# Side-chain changes in a minibinder against an actinomycete acyl-CoA thioesterase

A tryptophan, the second of an adjacent pair, marks one end of the binding site on this acyl-CoA thioesterase from Actinomycetes. The site continues across a helix to the edge of a β-sheet.

Target sequence: MNGRSPSASSDHSTYDVPLEVRWWDQDLLGHVNHVMIVGYLAEARTRWLHRDAVAQGVDAFAHPRIVVRLEIDYVSGVTAGRPLIVTMHGTRIGGGSFTVAYRGHQDGVTAFRASTVLVPTSGDGSTRKVSAQERDYLAGFAAASAAVAG

Starting 94-residue binder: GRLRRELRRAERNAQRALRESDDPDEVRDVLRRELGRFGVRIEADDPDGRHVRITDRLPEDIFRRLFRFLGAFFRAFELRFGQPMSFADFRRFR

This is the structural model for those sequences.
Amino acid sequence: MNGRSPSASSDHSTYDVPLEVRWWDQDLLGHVNHVMIVGYLAEARTRWLHRDAVAQGVDAFAHPRIVVRLEIDYVSGVTAGRPLIVTMHGTRIGGGSFTVAYRGHQDGVTAFRASTVLVPTSGDGSTRKVSAQERDYLAGFAAASAAVAG
Amino acid sequence: GRLRRELRRAERNAQRALRESDDPDEVRDVLRRELGRFGVRIEADDPDGRHVRITDRLPEDIFRRLFRFLGAFFRAFELRFGQPMSFADFRRFR
């Protein structure tokens, strides 16, 4: 369902989240409005990092991150009636921030690409450096970017 | 906390404007004003909106709630006024 894709293979290091697109998520033109797509990115990332990575013991992801920058390229419309898959990987893992890259697709057709720059926080809400735990986890998903894009 | 309470207030103010105003531009202005208080800056290509950049410093949980609200709000706006709301509506001229 959710998870590393493909889970049995070592040639992909991305994380896939299927999202349900309901017919009432669509606007009067029959496509999901662009602002809803921002919500989908946030939902997919939350399932990956806050839920699934924490469940695997990466406790550093339990605290919310600060969203510093989001870029989205809208390629084609998202429609109801078939799953939207948000494929994610980590990139640009720096000392104080890291980037998540996204590809939203339906039936193999890319609908959008995006990236977010995120700053970790501590339990008191203050910003902190990227921990070794976070870095090591994200590194397992960083190598697939070029292979997936090709 | 305080940021979550402020977000609920912004949501209420925007929804009140949507219910009570007959002027879609007044509703747009209310939403722009409320979003400006959170320091969210949106840059979009003008008519097509094919490339969007959002800059903020919101915690993820607040960010997610805000944009979920905006998604529903844009749809409700379109249903009420028969015209779209888009990222271009959040660009502010000084």

The binder pairs its second strand with target V68 to Y74 and lays its third helix across target V35, V38 and A42, reaching W24. All structures and binding outcomes here are computed, not measured. Each design is compared with the baseline, the best design so far. Changed residues belong to the binder, and their partners to the target.

## I54L and R68K

Strand residue I54 packs against L70 and pairs with its backbone, while helix residue R68 has no steady partner. The changes are predicted to leave stability about the same, and neither is kept. L54 repeats the isoleucine contacts, as suits a similar aliphatic side chain, and K68 remains unengaged.

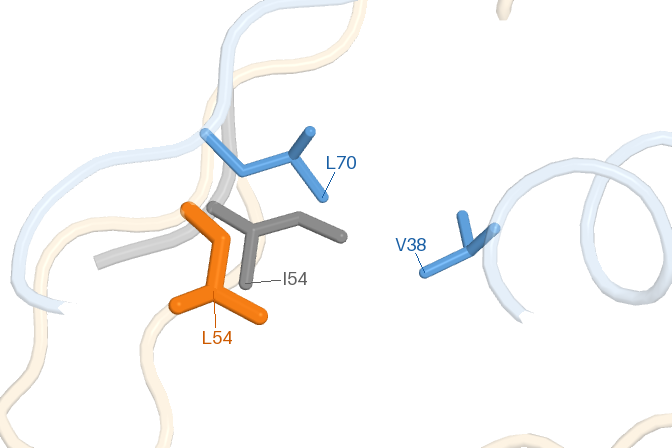
Binder I54L beside target V38 and L70, with the old side chain gray, the new one orange and target residues blue. Each close-up shows one of several predicted models, with close polar atoms joined by dashes; the description keeps to bonds found in a majority of the models.

## E60P and R68A

E60, early in the third helix, forms salt bridges with R45 and R65 and hydrogen-bonds to the R65 backbone; R68 is unengaged. This pair is predicted to destabilize the complex and is dropped. P60 rests against P64, R65 and I66 without those polar contacts, and binder L58 loses its backbone bond to V67. Proline lacks an amide hydrogen, which may disrupt the local pairing.

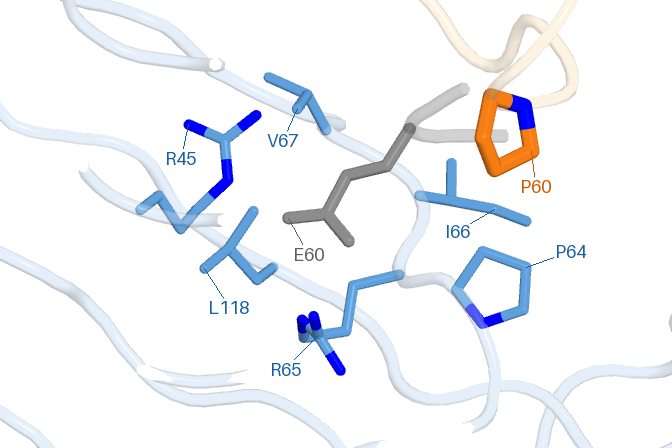
Binder E60P with target R45 and P64 to V67.

## D56P and R75E

Loop residue D56 pairs with the V68 backbone, and helix residue R75 lies against W24 and bonds to its backbone. Predicted stability is similar, so the baseline stands. P56 touches V67 and E75 touches D25. A new backbone bond from binder R57 to V67 may offset the lost ones.

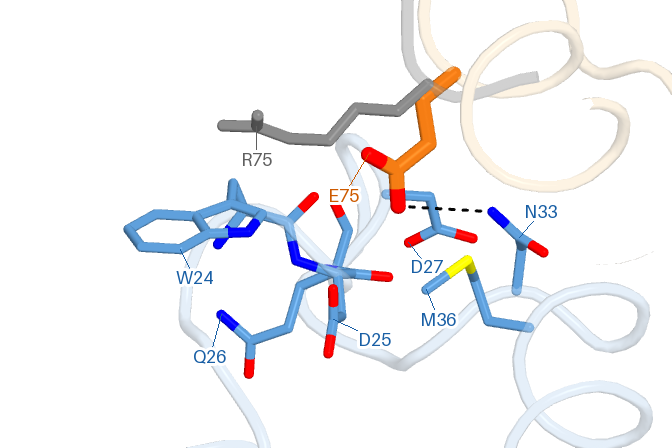
Binder R75E near target W24, D25 and N33.

## D61E and F67D

In the third helix, D61 grazes P64 and F67 packs against V35 and V38. The design is predicted to destabilize the complex severely and is discarded. E61 has no steady contact, while D67 retains V38 and bonds to the G39 backbone but loses V35. Placing a carboxylate on this nonpolar patch is the likelier cause.

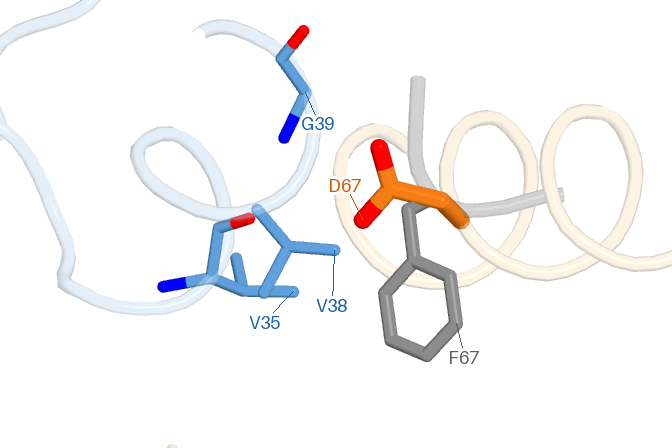
Binder F67D with target V35, V38 and G39.

## T55F and D56S

T55, at the end of the strand, makes only marginal contact with V68, whose backbone pairs with D56. Together the changes are predicted to stabilize the complex, and this design becomes the baseline. F55 packs against R69, while S56 keeps the V68 pairing and adds a hydrogen bond to the V67 backbone. Either could help secure the end of the strand.

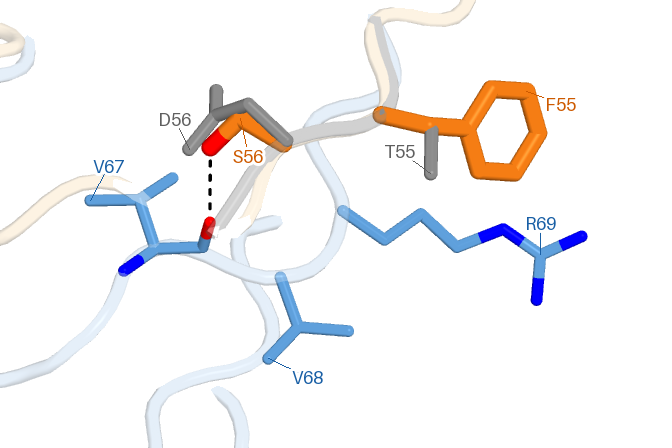
Binder T55F and D56S with target V67, V68 and R69.

## S56N and E60D

S56 bonds to the V67 and V68 backbones, and E60 forms salt bridges with R45 and R65. Little change in stability is predicted, and the baseline is retained. N56 preserves the serine's bonds. The shorter D60 keeps the R45 bridge but loses that to R65, perhaps offset by a new one between binder R64 and target E43.

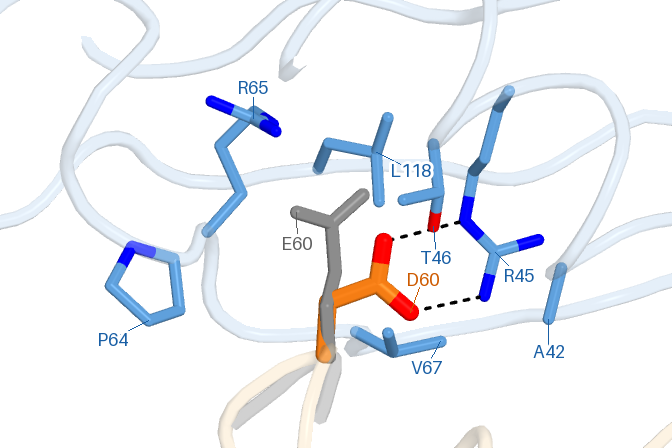
Binder E60D with target R45, R65 and V67.

## R53S and E60A

Strand residue R53 lies against E71, and E60 pairs with R45 and R65. The complex is predicted to be about as stable, and the changes are set aside. S53 hydrogen-bonds to E71, A60 keeps only the backbone bond to R65, and the R64 bridge to E43 reappears. The charge at position 60 thus seems dispensable in this setting.

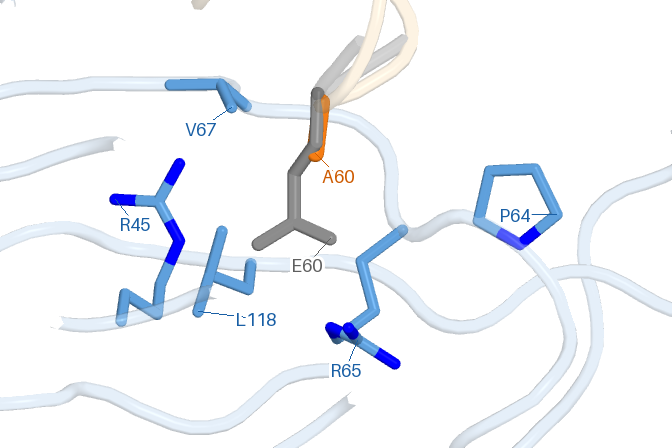
Binder E60A with target R45, R65 and V67.

## F63Y and L79Q

In the third helix, F63 contacts V38, V67 and L70, and L79 contacts L28. These changes are predicted to be roughly neutral and are not kept. Y63 loses L70 and Q79 loses L28, suggesting that neither contact is essential.

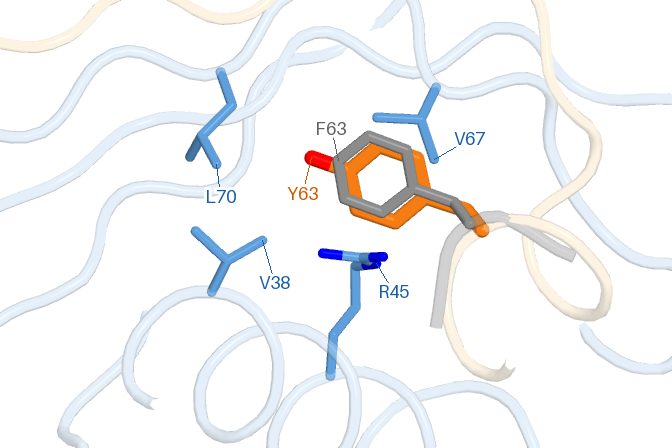
Binder F63Y with target V38, V67 and L70.

## P59R and F87L

Loop residue P59 touches I66, and F87 in the fourth helix packs against H34, V35 and Y74. The prediction shows no clear shift, leaving the baseline in place. R59 still touches I66 and L87 retains only V35, so the ring's wider reach appears to add little.

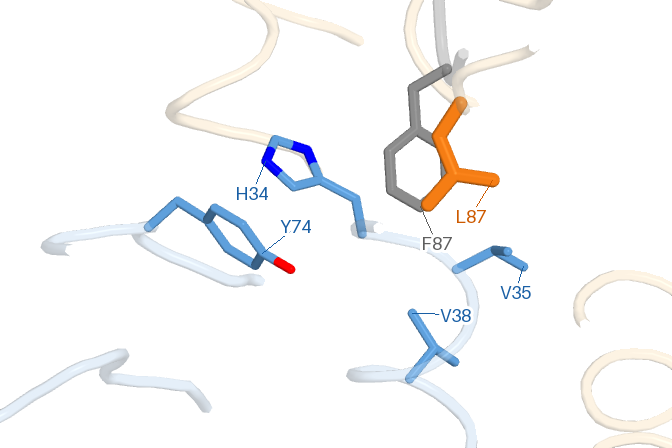
Binder F87L with target H34, V35 and Y74.

## P59H and E78M

P59 contacts I66, while helix residue E78 touches L28 and sits near the like-charged D27. Predicted stability again holds level, and neither change is adopted. H59 additionally reaches T121 and G125, and the uncharged M78 packs against L28 and L29. The contacts do not explain the lack of gain.

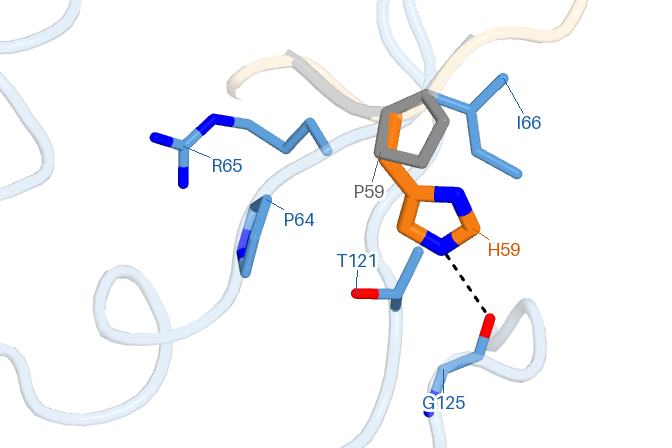
Binder P59H with target I66, T121 and G125.

## E60D and R68F

E60 bridges to R45 and R65, and in the current baseline R68 forms a salt bridge with E43. The pair is predicted to stabilize the complex and is carried forward. D60 keeps the R45 bridge, F68 lies across M36, G39, Y40 and E43, and binder R64 takes over the E43 bridge. E60D gave no gain alongside S56N, which points to the ring covering the target helix beside the small G39, although R68F is not tested alone.

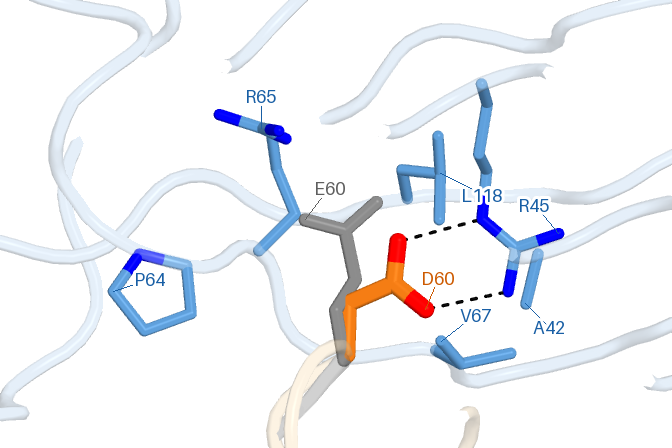
Binder E60D with target A42, R45, R65 and V67.

## R53K and F67M

R53 touches E71 near the like-charged R69, and F67 covers V35 and V38. The changes are predicted to have little effect, and the baseline stays. K53 keeps E71 and M67 keeps V38. Aspartate also lost V35, so methionine's tolerance suggests that nonpolar character matters more here than that contact.

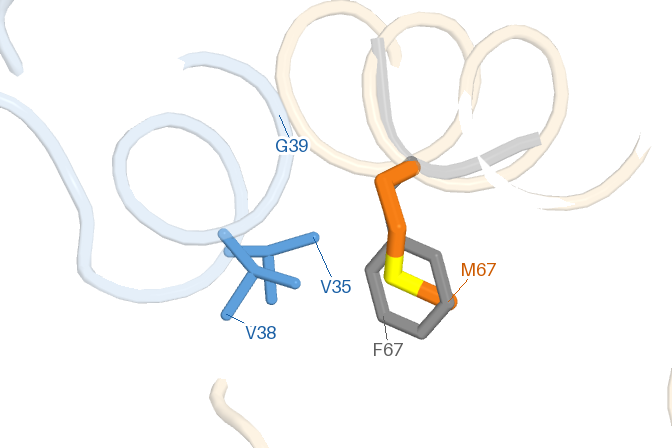
Binder F67M with target V35, V38 and G39.

## V52M and L58F

Strand residue V52 pairs with the I72 backbone and packs against I72 and Y74; loop residue L58 pairs with the V67 backbone. This design is predicted to destabilize the complex and is dropped. All these contacts persist, so they do not explain the loss. Methionine may suit the strand less well than β-branched valine.

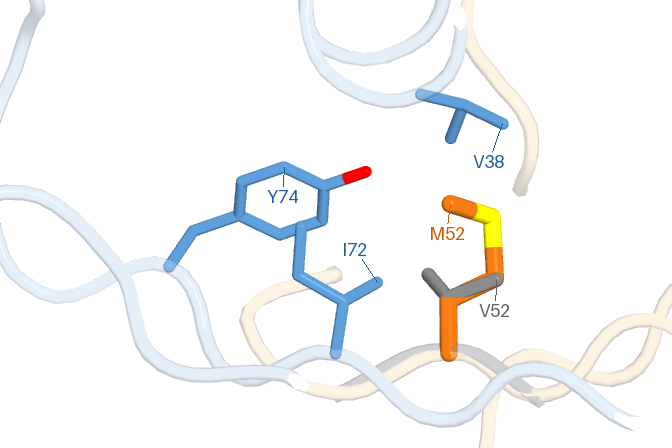
Binder V52M with target V38, I72 and Y74.

## I54F and S56A

I54 packs against V38 and L70, and S56 bonds to the V67 and V68 backbones. The predicted effect is destabilizing, so the baseline remains. F54 additionally reaches I72, while A56 loses the V67 bond. The ring may crowd a space that accepts leucine, or the missing hydroxyl may be responsible.

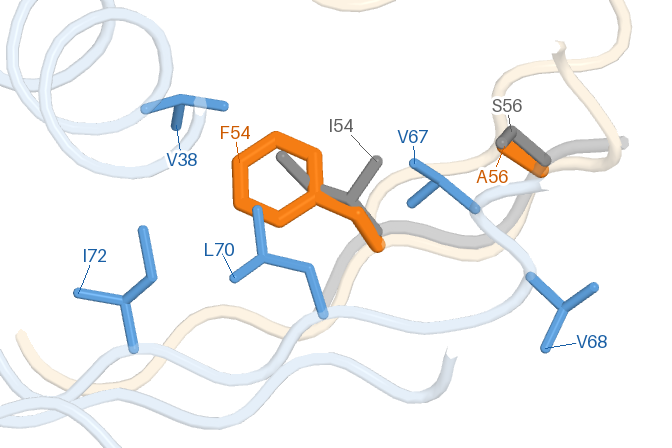
Binder I54F and S56A with target V38, V67, V68, L70 and I72.

## F55H and L79R

F55 rests on R69 and L79 on L28. No appreciable change in stability is predicted, and neither substitution is kept. H55 maintains the R69 contact, suggesting that either flat ring can serve, while R79 has no steady partner.

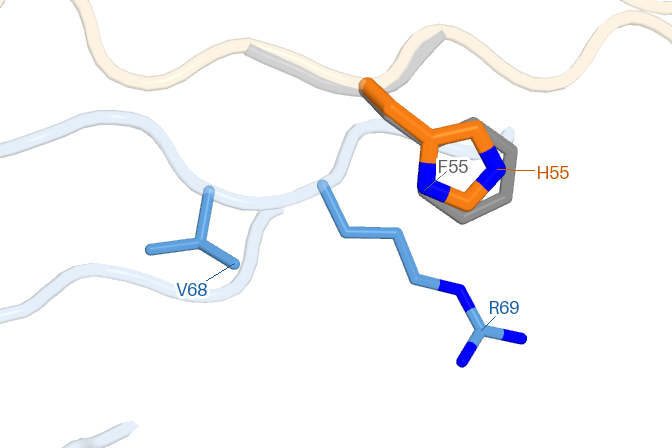
Binder F55H with target V68 and R69.

## V52W and D60V

V52 packs against I72 and Y74, and D60 bridges to R45 and bonds to the R65 backbone. The pair is predicted to destabilize the complex greatly and is discarded. The binder cannot be placed reliably, so its new contacts are unknown. Alanine is tolerated at position 60, making tryptophan's bulk a plausible cause, though a branched valine early in the helix could also contribute.

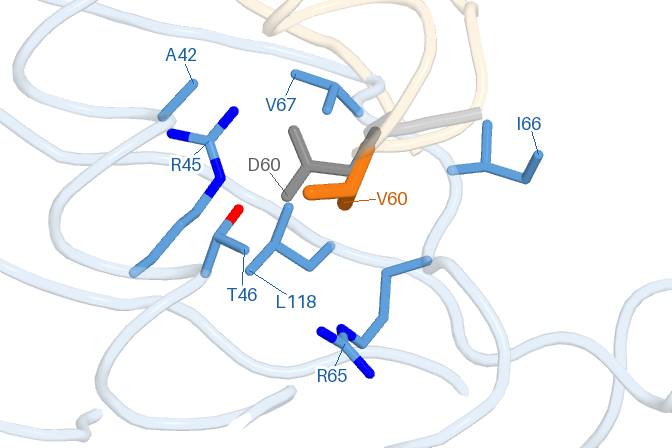
Binder D60V, overlaid on the baseline pose, with target R45, R65 and V67.

## G49S and R75D

Loop residue G49 bonds through its backbone to H34, while R75 lies against W24 and bonds to the W24 and Q26 backbones. Stability is predicted to be comparable, and the baseline holds. S49 only brushes H34 and Y74, and D75 bonds to N33 instead. As with R75E, the tryptophan contact appears replaceable.

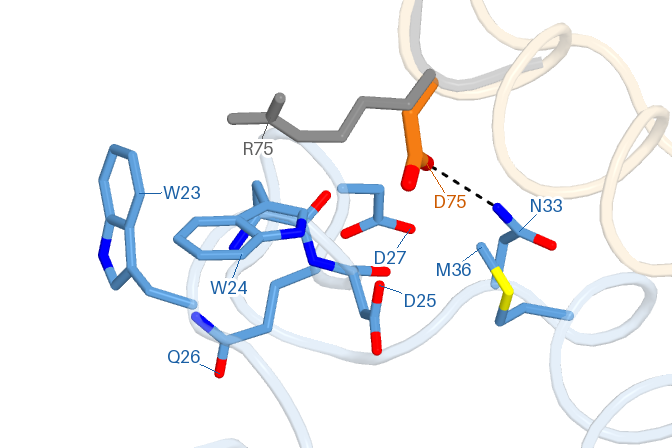
Binder R75D with target W24, Q26 and N33.

## R50S and R53M

Loop residue R50 pairs with the Y74 backbone, and R53 touches E71 close to R69. The outcome is predicted to be near neutral, and the changes are not adopted. S50 keeps the pairing, which needs no particular side chain. M53 packs against R69 and E71, but removing the like charge brings no evident benefit.

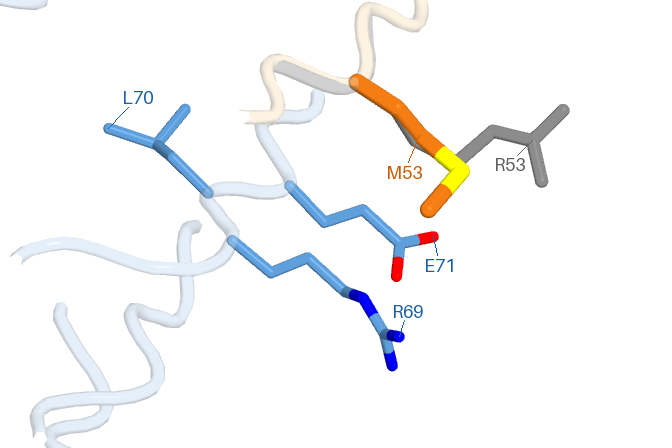
Binder R53M with target R69, L70 and E71.

## The final design

The best design carries T55F, D56S, E60D and R68F. It is predicted to form a far more stable complex than the starting binder, with a confidently modelled interface.

Final sequence: GRLRRELRRAERNAQRALRESDDPDEVRDVLRRELGRFGVRIEADDPDGRHVRIFSRLPDDIFRRLFFFLGAFFRAFELRFGQPMSFADFRRFR

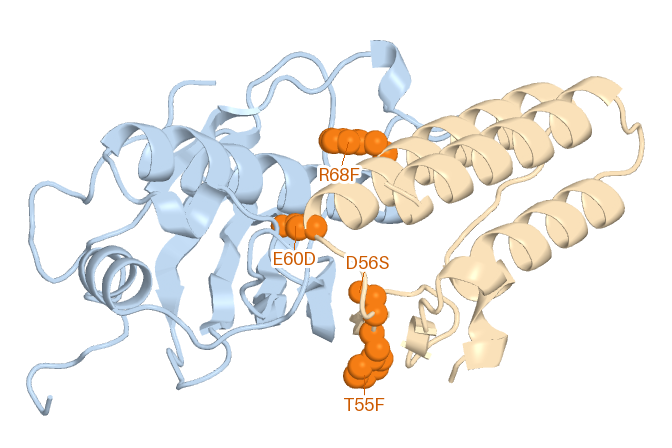
The final complex, with the target pale blue, the binder pale orange and side chains that differ from the start as orange spheres.

## What the predictions favor

The predictions favor backbone pairing along target R65 to Y74, with compact aliphatic side chains facing the target: valine at binder position 52 and isoleucine or leucine at 54. A flat ring at 55 suits target R69, and serine or asparagine at 56 bonds to the V67 backbone. Position 60 accepts glutamate, aspartate or alanine.

Against the target helix, the predictions favor an aromatic residue at binder position 63, phenylalanine or methionine at 67 over V38, and phenylalanine at 68 over M36, G39 and Y40, with binder R64 pairing with target E43. Binder positions 53, 59, 75, 78 and 79 are permissive. Because every change is tested with another, the cautions are inferences: avoid a carboxylate at 67, proline at 60, bulkier side chains at 52 and 54, and loss of the polar side chain at 56.